# Reshaping a minibinder against a Haloarchaeobius cupin protein

The starting design is a 77-residue minibinder that meets its target, a cupin domain-containing protein from Haloarchaeobius, mainly through its fourth strand, the following loop and its second helix. All structures and binding outcomes here are computed, not measured.

Target sequence: MERVDIDDVEPAFMDGSDLDRRGLSKHLGTEDLAINYYAIEPGEALSGGMHAHFDQEEVFYVVEGEVTFQTPEEEFVVGEHEVVRFAPGDFQTSVNDGDEVAVVIALGAPKPSEDIRVPMECRECGESETLQFLMTEDGQYLRCPECDNQFEAPV

Starting binder: LEEYIEPMEDGEGEVHVLKMPKDENTSYYLIYRRDPDTGIILELKVYLKDEDGNFTLIGKFDDPDFDLFIIMSDLRR

Here is the predicted structure of the unmutated complex.
Amino acid sequence: MERVDIDDVEPAFMDGSDLDRRGLSKHLGTEDLAINYYAIEPGEALSGGMHAHFDQEEVFYVVEGEVTFQTPEEEFVVGEHEVVRFAPGDFQTSVNDGDEVAVVIALGAPKPSEDIRVPMECRECGESETLQFLMTEDGQYLRCPECDNQFEAPV
Amino acid sequence: LEEYIEPMEDGEGEVHVLKMPKDENTSYYLIYRRDPDTGIILELKVYLKDEDGNFTLIGKFDDPDFDLFIIMSDLRR
């Protein structure tokens, strides 16, 4: 049995970002479950754009405040004490469009996620409606999972 | 960007270096420690190399649960 006070976890940092993010799995010793704490300032995005984890389900529990989610089909608000799940392959992006800090617990399983897709068709072969996001030794790329055509990510 | 892999000391994982061009004369350097058996990132540091060749630590993530896609999106802001 392991427990942690989230207030005792040192937050990650990135210059130019106000996002308070804290990984909890290291402190809990979880093997299959990714668990993260986020405090999201008004106007901040939790992710850089529309994406899907093709190898992981995700659950977001909004502890306080609200987060606006956008999928290819709809836009909706998840508010205090609400929970939302995205299945593997479900595209989403999210932002705090409210006027107060949103506190969120994010869960992902199984970890790690290695198959992240963006909703972009392959223009070389036309066989895939999604491209895989990759970090390579030469930078970040989008790759067609069907024909392996690869180009520099516009992100 | 050429990956540089060093053998781990007992129980510490492998160290990788990734270079990402930012501007003509500036780059991000990602230095991360990875468990070679599971692929889990144990620690990630992000440096900015400026046009004079100086390195500044601009980000640090020491939990394997962070999403690399999200971190890279922050670098593009």
């Amino acid at each position: 049995m392991e427990r942690v006070d989230i207030d005792d976890v040192e937050p990650a940092f990135m210059d130019g970002s106000d996002l308070d993010r804290r990984g909890l799995s290291k402190h809990l010793g979880t093997e299959d479950l990714a668990i993260n704490y986020y405090a999201i300032e008004p106007g901040e995005a939790l992710s850089g754009g529309m994406h899907a984890h093709f190898d992981q389900e995700e659950v977001f529990y909004v502890v306080e405040g609200e987060v606006t989610f956008q999928t290819p089909e709809e836009e909706f608000v998840v508010g205090e004490h609400e929970v939302v799940r995205f299945a593997p392959g479900d595209f989403q992006t999210s932002v705090n469009d409210g006027d107060e800090v949103a506190v969120v617990i994010a869960l992902g399983a199984p970890k790690p996620s290695e198959d992240i897709r963006v909703p972009m068709e392959c223009r070389e072969c036309g066989e895939s409606e999604t491209l895989q996001f990759l970090m390579t030794e030469d930078g970040q790329y989008l790759r067609c999972p069907e024909c392996d055509n690869q180009f520099e990510a516009p992100v | 960007l050429e990956e540089y892999i060093e053998p781990m000391e007992d129980g510490e994982g492998e160290v990788h270096v990734l270079k990402m061009p930012k501007d003509e004369n500036t780059s991000y350097y990602l230095i991360y420690r990875r468990d070679p058996d599971t692929g889990i990132i144990l620690e990630l540091k992000v440096y900015l190399k400026d046009e004079d060749g100086n390195f500044t630590l601009i980000g640090k993530f020491d939990d394997p649960d962070f999403d690399l896609f999200i971190i890279m999106s922050d670098l593009r802001r």

The binder's fourth strand runs alongside target residues Phe13 to Asp15. Its loop passes the target's Ser25, Lys26 and His53, and its helix lies against a largely nonpolar surface that includes the target's Ile116, Phe133 and Met135. Each mutant is made from, and compared with, the incumbent: the best design so far.

## 1. Phe69→Ala

The binder's Phe69, in the second helix, rests against the target's His51, Ile116, Val118 and Phe133. If it were cut back to alanine, binding would probably be compromised. The mutant has no reliable placement on the target, likely because a methyl group cannot fill the space of an aromatic ring.

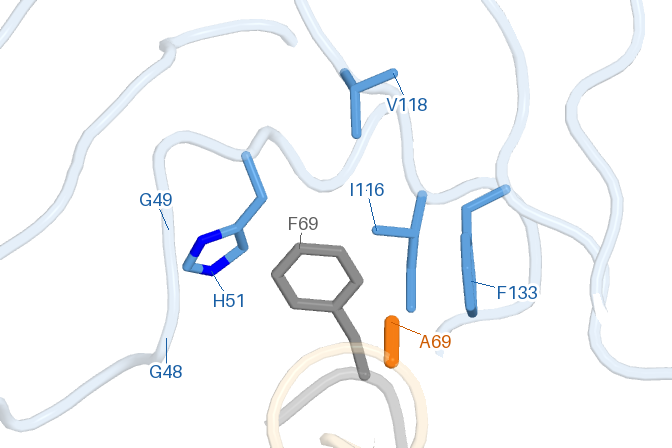
Phe69→Ala near target His51, Ile116, Val118 and Phe133, with the old side chain gray, the new one orange and target residues blue. Only one of the repeated predictions is pictured each time, with dashes for its possible hydrogen bonds; some don't hold up in repeat predictions, and the text doesn't count them.

## 2. Val17→Ile + Asp74→Gln

Val17, in the binder's first strand, has no steady contact, while Asp74 in the second helix forms a salt bridge with the target's Arg21. On the matter of this pair, predicted binding is essentially unaffected. Ile17 grazes target Glu137 and Gln74 grazes target Leu19. The salt bridge seems dispensable here, although the two mutations could offset each other.

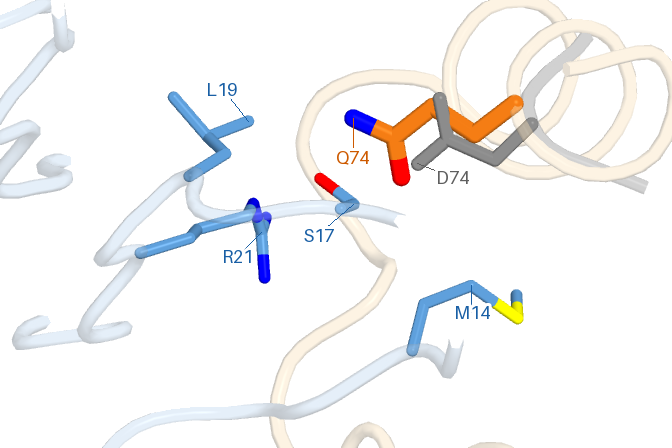
Asp74→Gln with target Met14, Ser17, Leu19 and Arg21.

## 3. Lys19→Arg

The binder's Lys19, also in the first strand, makes no lasting contact with the target. With Lys19→Arg, the binder is expected to grip about the same. Arginine keeps the positive charge and finds no partner either, which probably explains the indifference.

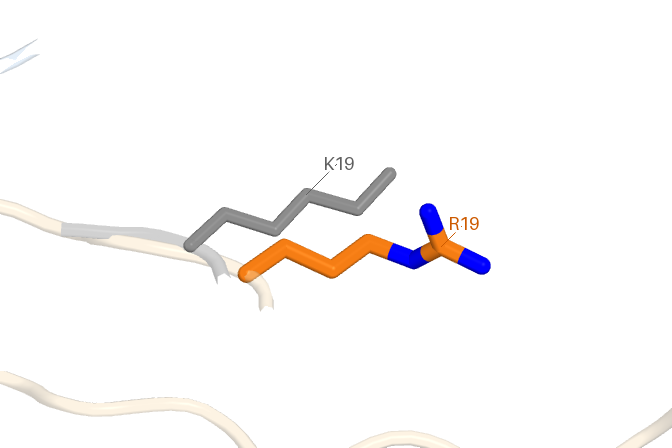
Lys19→Arg, with no target residue close enough to draw.

## 4. Ile58→Val

Ile58, in the binder's fourth strand, lies against the target's Asp15 and shares a backbone hydrogen bond with it. Ile58→Val is predicted to be binding-neutral. Valine keeps both interactions. Both side chains are β-branched and suit a strand, so the extra carbon apparently adds little.

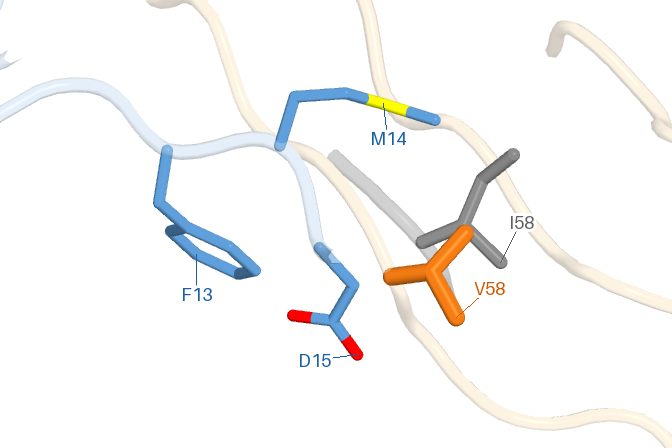
Ile58→Val beside target Phe13, Met14 and Asp15.

## 5. Ile70→Ala

The binder's Ile70, in the second helix, touches the target's Ser47. If it were replaced by alanine, binding would probably be all but untouched. Alanine still reaches Ser47 and is comfortable in a helix, suggesting that this contact needs little bulk.

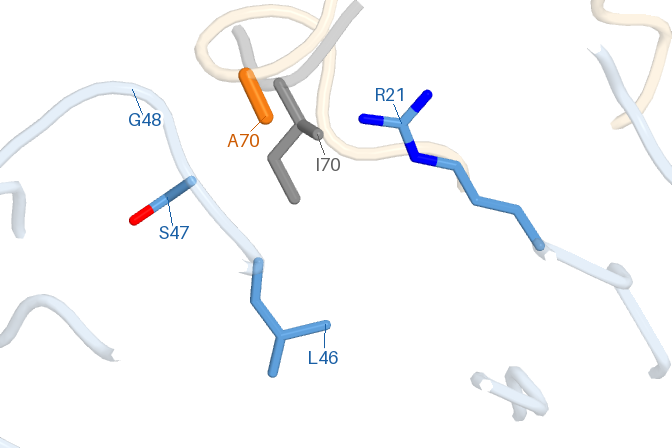
Ile70→Ala with target Arg21, Leu46, Ser47 and Gly48.

## 6. Asp67→Pro

Asp67, in the loop just before the binder's second helix, hydrogen-bonds to the target's His53. With proline here, predicted binding suffers. No dependable pose emerges. Proline cannot make that side-chain bond and also restricts the backbone, and either change could be responsible.

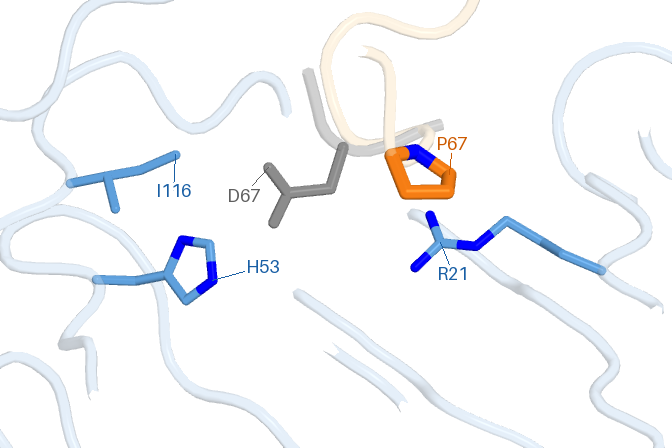
Asp67→Pro near target Arg21, His53 and Ile116.

## 7. Leu75→Asn

Leu75, late in the binder's second helix, leans on the target's Met14. With Leu75→Asn, the binder is predicted to grip worse. Its position on the target becomes uncertain, plausibly because a polar amide is a poor partner for methionine and is less suited to a helix.

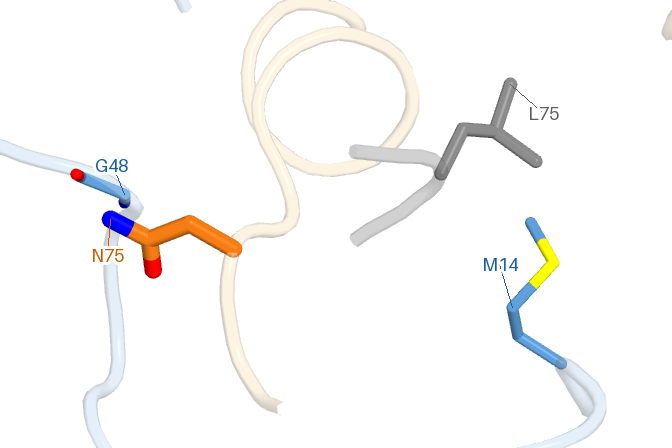
Leu75→Asn near target Met14 and Gly48, with the mutant laid onto the incumbent's pose.

## 8. Arg76→Met

At the end of that helix, the binder's Arg76 contacts the target's Gln140 and Val155 and hydrogen-bonds to the Val155 backbone. Arg76→Met is computed to be roughly binding-neutral. Methionine keeps only the packing against Val155, so neither the charge nor the hydrogen bond appears essential.

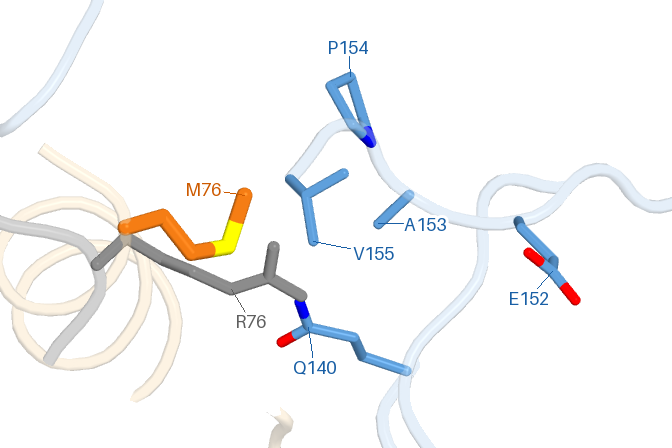
Arg76→Met with target Gln140, Ala153 and Val155.

## 9. Phe61→Met

Phe61, in the binder's fourth strand, sits against the target's Ala12, Met14 and Arg21. If it were changed to methionine, binding would probably be compromised. The mutant settles into no convincing arrangement. Methionine is also hydrophobic, so this site likely favors the broad, rigid face of a ring.

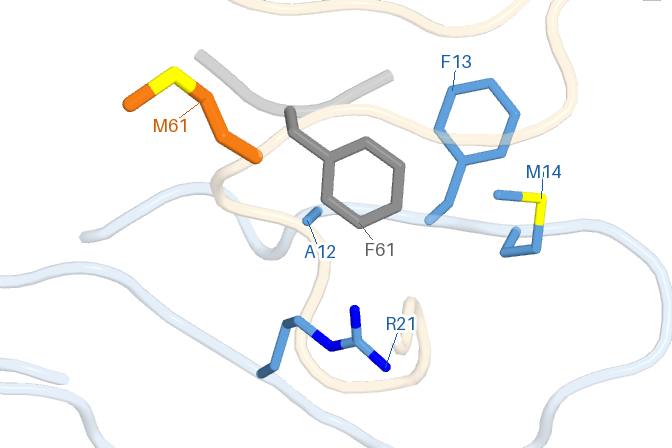
Phe61→Met near target Ala12, Phe13, Met14 and Arg21, with the mutant laid onto the incumbent's pose.

## 10. Thr38→Asp

Thr38, in a binder loop, only brushes the target's Glu114. On the matter of Thr38→Asp, modelled binding is little affected. Aspartate has no steady contact, and is probably too peripheral for its charge to matter. Elsewhere, binder Arg34 gains a hydrogen bond to the backbone of target Met135, while binder Arg76 loses its bond to target Val155.

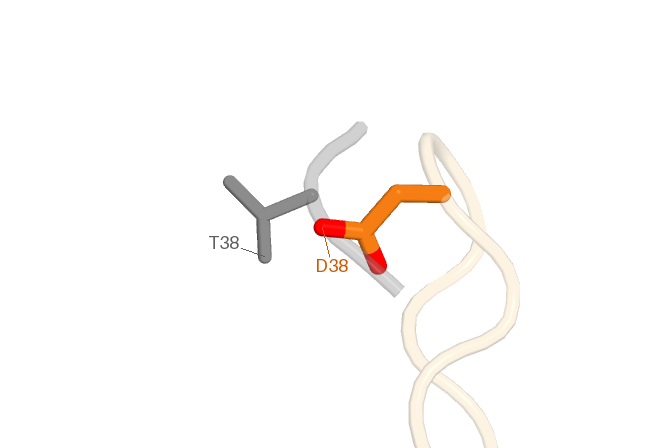
Thr38→Asp, with no target residue near enough to show.

## 11. Asp63→His

The binder's loop residue Asp63 touches the target's Gly23 and hydrogen-bonds to the backbone of target Lys26. With Asp63→His, the binder is predicted to grip about the same. Histidine lies against Lys26 instead. Several hydrogen bonds disappear, but binder Phe66 now meets target Tyr38, so the loop may be trading one set of contacts for another.

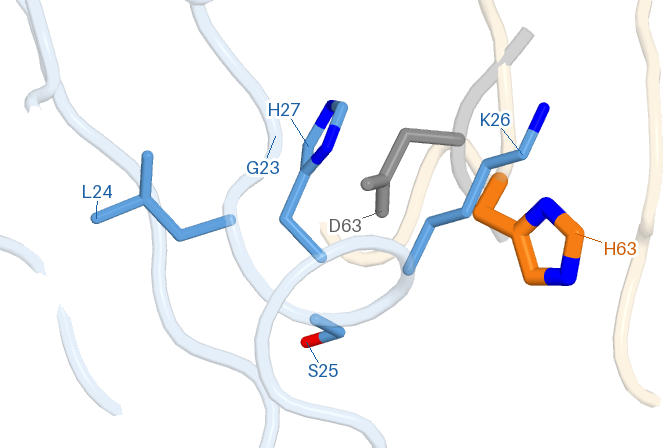
Asp63→His with target Gly23, Ser25, Lys26 and His27.

## 12. Pro21→Val + Asp65→Gly

Pro21, in the binder's first strand, has no steady contact. The binder's loop residue Asp65 hydrogen-bonds to target Ser25, touches target Ala34 and forms a salt bridge with target Lys111. Together, the mutations are a predicted gain for binding, and this mutant becomes the incumbent.

Val21 still has no partner, but the Gly65 backbone hydrogen-bonds to target Asn36. Binder Asp63 takes over bonding to target Ser25, and binder Pro64 meets target Lys26. Glycine may let the loop settle closer, and valine may steady its strand, but neither is tested alone.

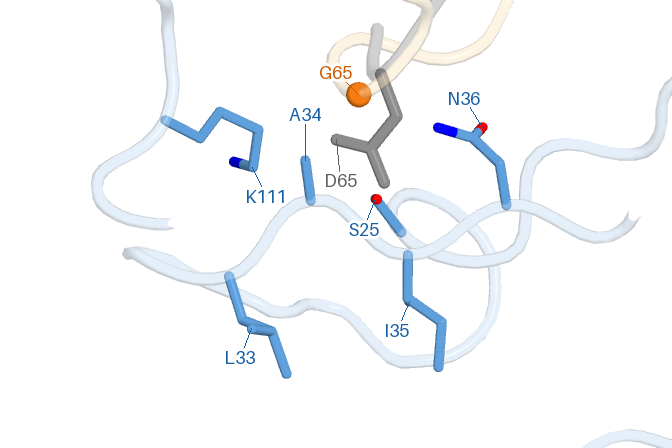
Asp65→Gly among target Ser25, Ala34, Asn36 and Lys111.

## 13. Gly59→Ile

Gly59, in the binder's fourth strand, lightly touches the target's Phe13 and Met14. If isoleucine were placed here, binding would probably be severely compromised. No trustworthy pose is found. A branched side chain likely crowds the paired strands, so the light contact may reflect a lack of room.

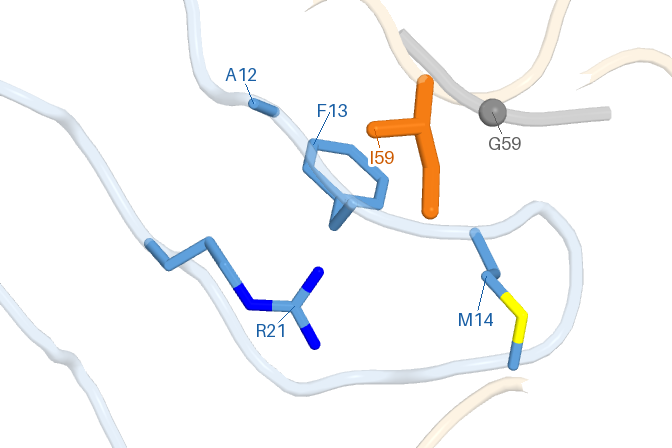
Gly59→Ile beside target Ala12, Phe13, Met14 and Arg21.

## 14. Leu18→Ser

Leu18, in the binder's first strand, rests on the target's Met135 and on Glu137 through Gly139. With serine here, predicted binding improves, and the mutation is carried forward.

Ser18 keeps the Met135 contact and hydrogen-bonds to target Gln140 and the backbone of target Thr136. A small hydroxyl probably suits this polar, acidic turn better than leucine does. Elsewhere, binder Arg34 gains a salt bridge with target Glu114 and binder Asp74 a hydrogen bond to target Ser17, while a few contacts lapse, including the packing of binder Lys60 against target Phe13.

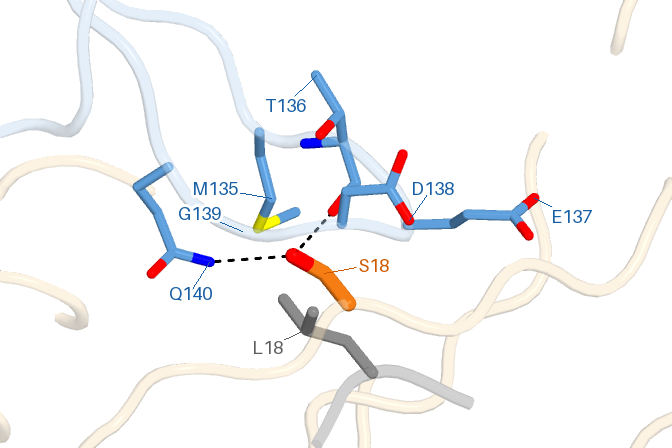
Leu18→Ser along target Met135 through Gln140.

## 15. Lys60→Gly

In the incumbent, Lys60 of the fourth strand holds the target's Phe13 only through a backbone hydrogen bond. With Lys60→Gly, the binder is expected to grip far worse. The mutant has no well-defined docking position. Glycine could make the same bond, so the likely cause is flexibility: consecutive glycines at binder positions 59 and 60 may loosen the strand.

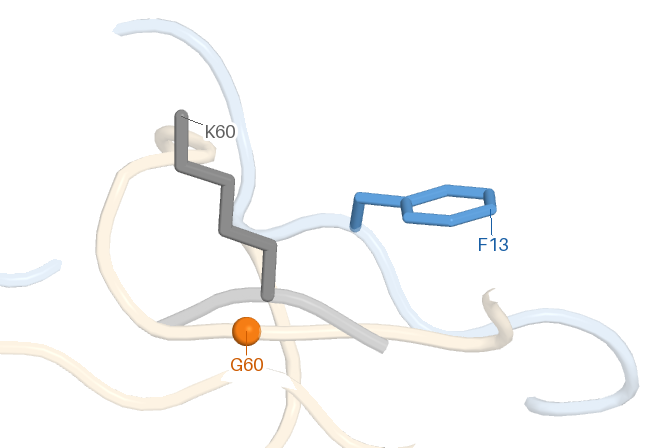
Lys60→Gly beside target Phe13, with the mutant laid onto the incumbent's pose.

## 16. Ser73→Thr

In the incumbent's second helix, Ser73 touches the target's Ser47 and hydrogen-bonds to the backbone of target Gly48. Ser73→Thr is a predicted gain for binding and joins the incumbent. Threonine keeps the hydrogen bond and packs against Gly48, while binder Ile70 regains contact with Ser47. The added methyl group probably makes a snugger fit against this target loop.

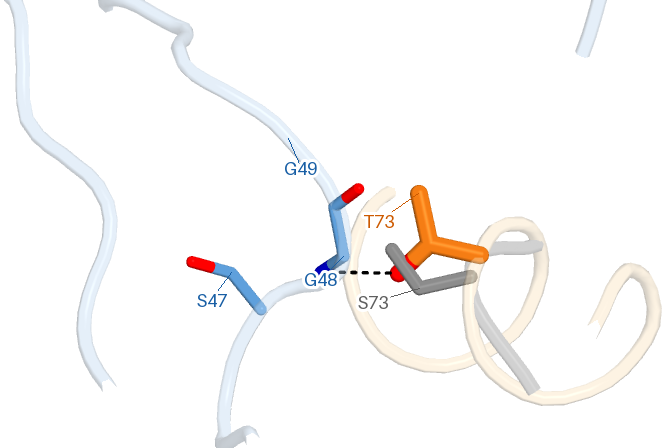
Ser73→Thr against target Ser47, Gly48 and Gly49.

## 17. Leu68→Pro

Leu68, at the start of the binder's second helix, contacts the target's Met135. If it were changed to proline, binding would probably be greatly compromised. Pro68 touches target Ile116 instead. Binder Ser18 also loses target Met135, and binder Phe61 loses target Arg21. Losing leucine's reach while constraining the backbone may shift how the binder sits.

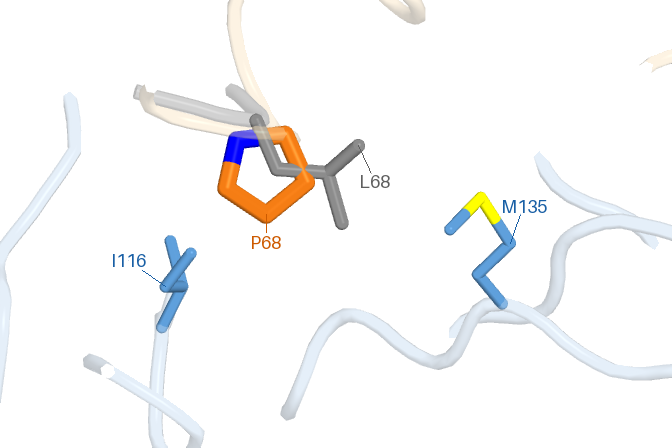
Leu68→Pro with target Ile116 and Met135.

## The resulting design

The best design is the mutant from trial 16, carrying Leu18→Ser + Pro21→Val + Asp65→Gly + Ser73→Thr. It is predicted to bind far better than the starting design, with a confidently modelled interface.

Final binder: LEEYIEPMEDGEGEVHVSKMVKDENTSYYLIYRRDPDTGIILELKVYLKDEDGNFTLIGKFDDPGFDLFIIMTDLRR

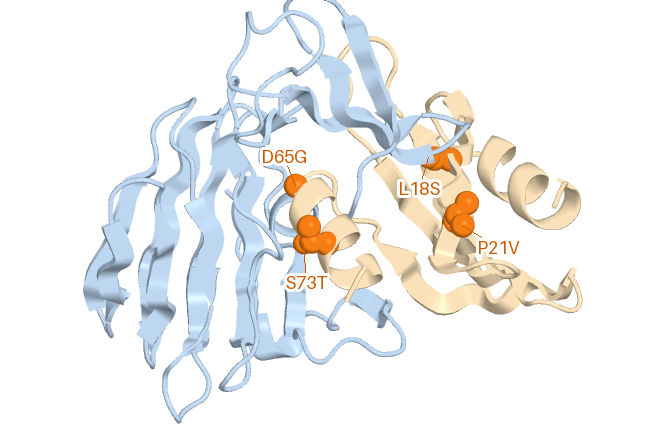
The whole final complex, with the target pale blue, the binder pale orange and side chains that differ from the start as orange spheres.

## What this target wants from a binder

The predictions favor a firm binder strand paired with target Phe13 and Asp15, with glycine at binder position 59 and a residue that supports the strand at 60. They also favor large nonpolar side chains on the binder: aromatic Phe61 against target Ala12, Met14 and Arg21; aromatic Phe69 against target His51 and Ile116; Leu68 on target Met135; and Leu75 on target Met14.

Near the target's exposed backbone, small binder residues are favored: Ser18 by target Thr136 and Gln140, and Thr73 by target Gly48. Binder Gly65 bonds to target Asn36, though its predicted benefit is seen only together with Val21. Binder positions 19, 38, 58, 63, 70 and 76 tolerate the substitutions tried, as do 17 and 74 jointly.

On the binder, the predictions argue against replacing either interface phenylalanine with a smaller or more flexible side chain, and against a polar residue at 75, bulk at 59, glycine at 60, or proline at 67 or 68.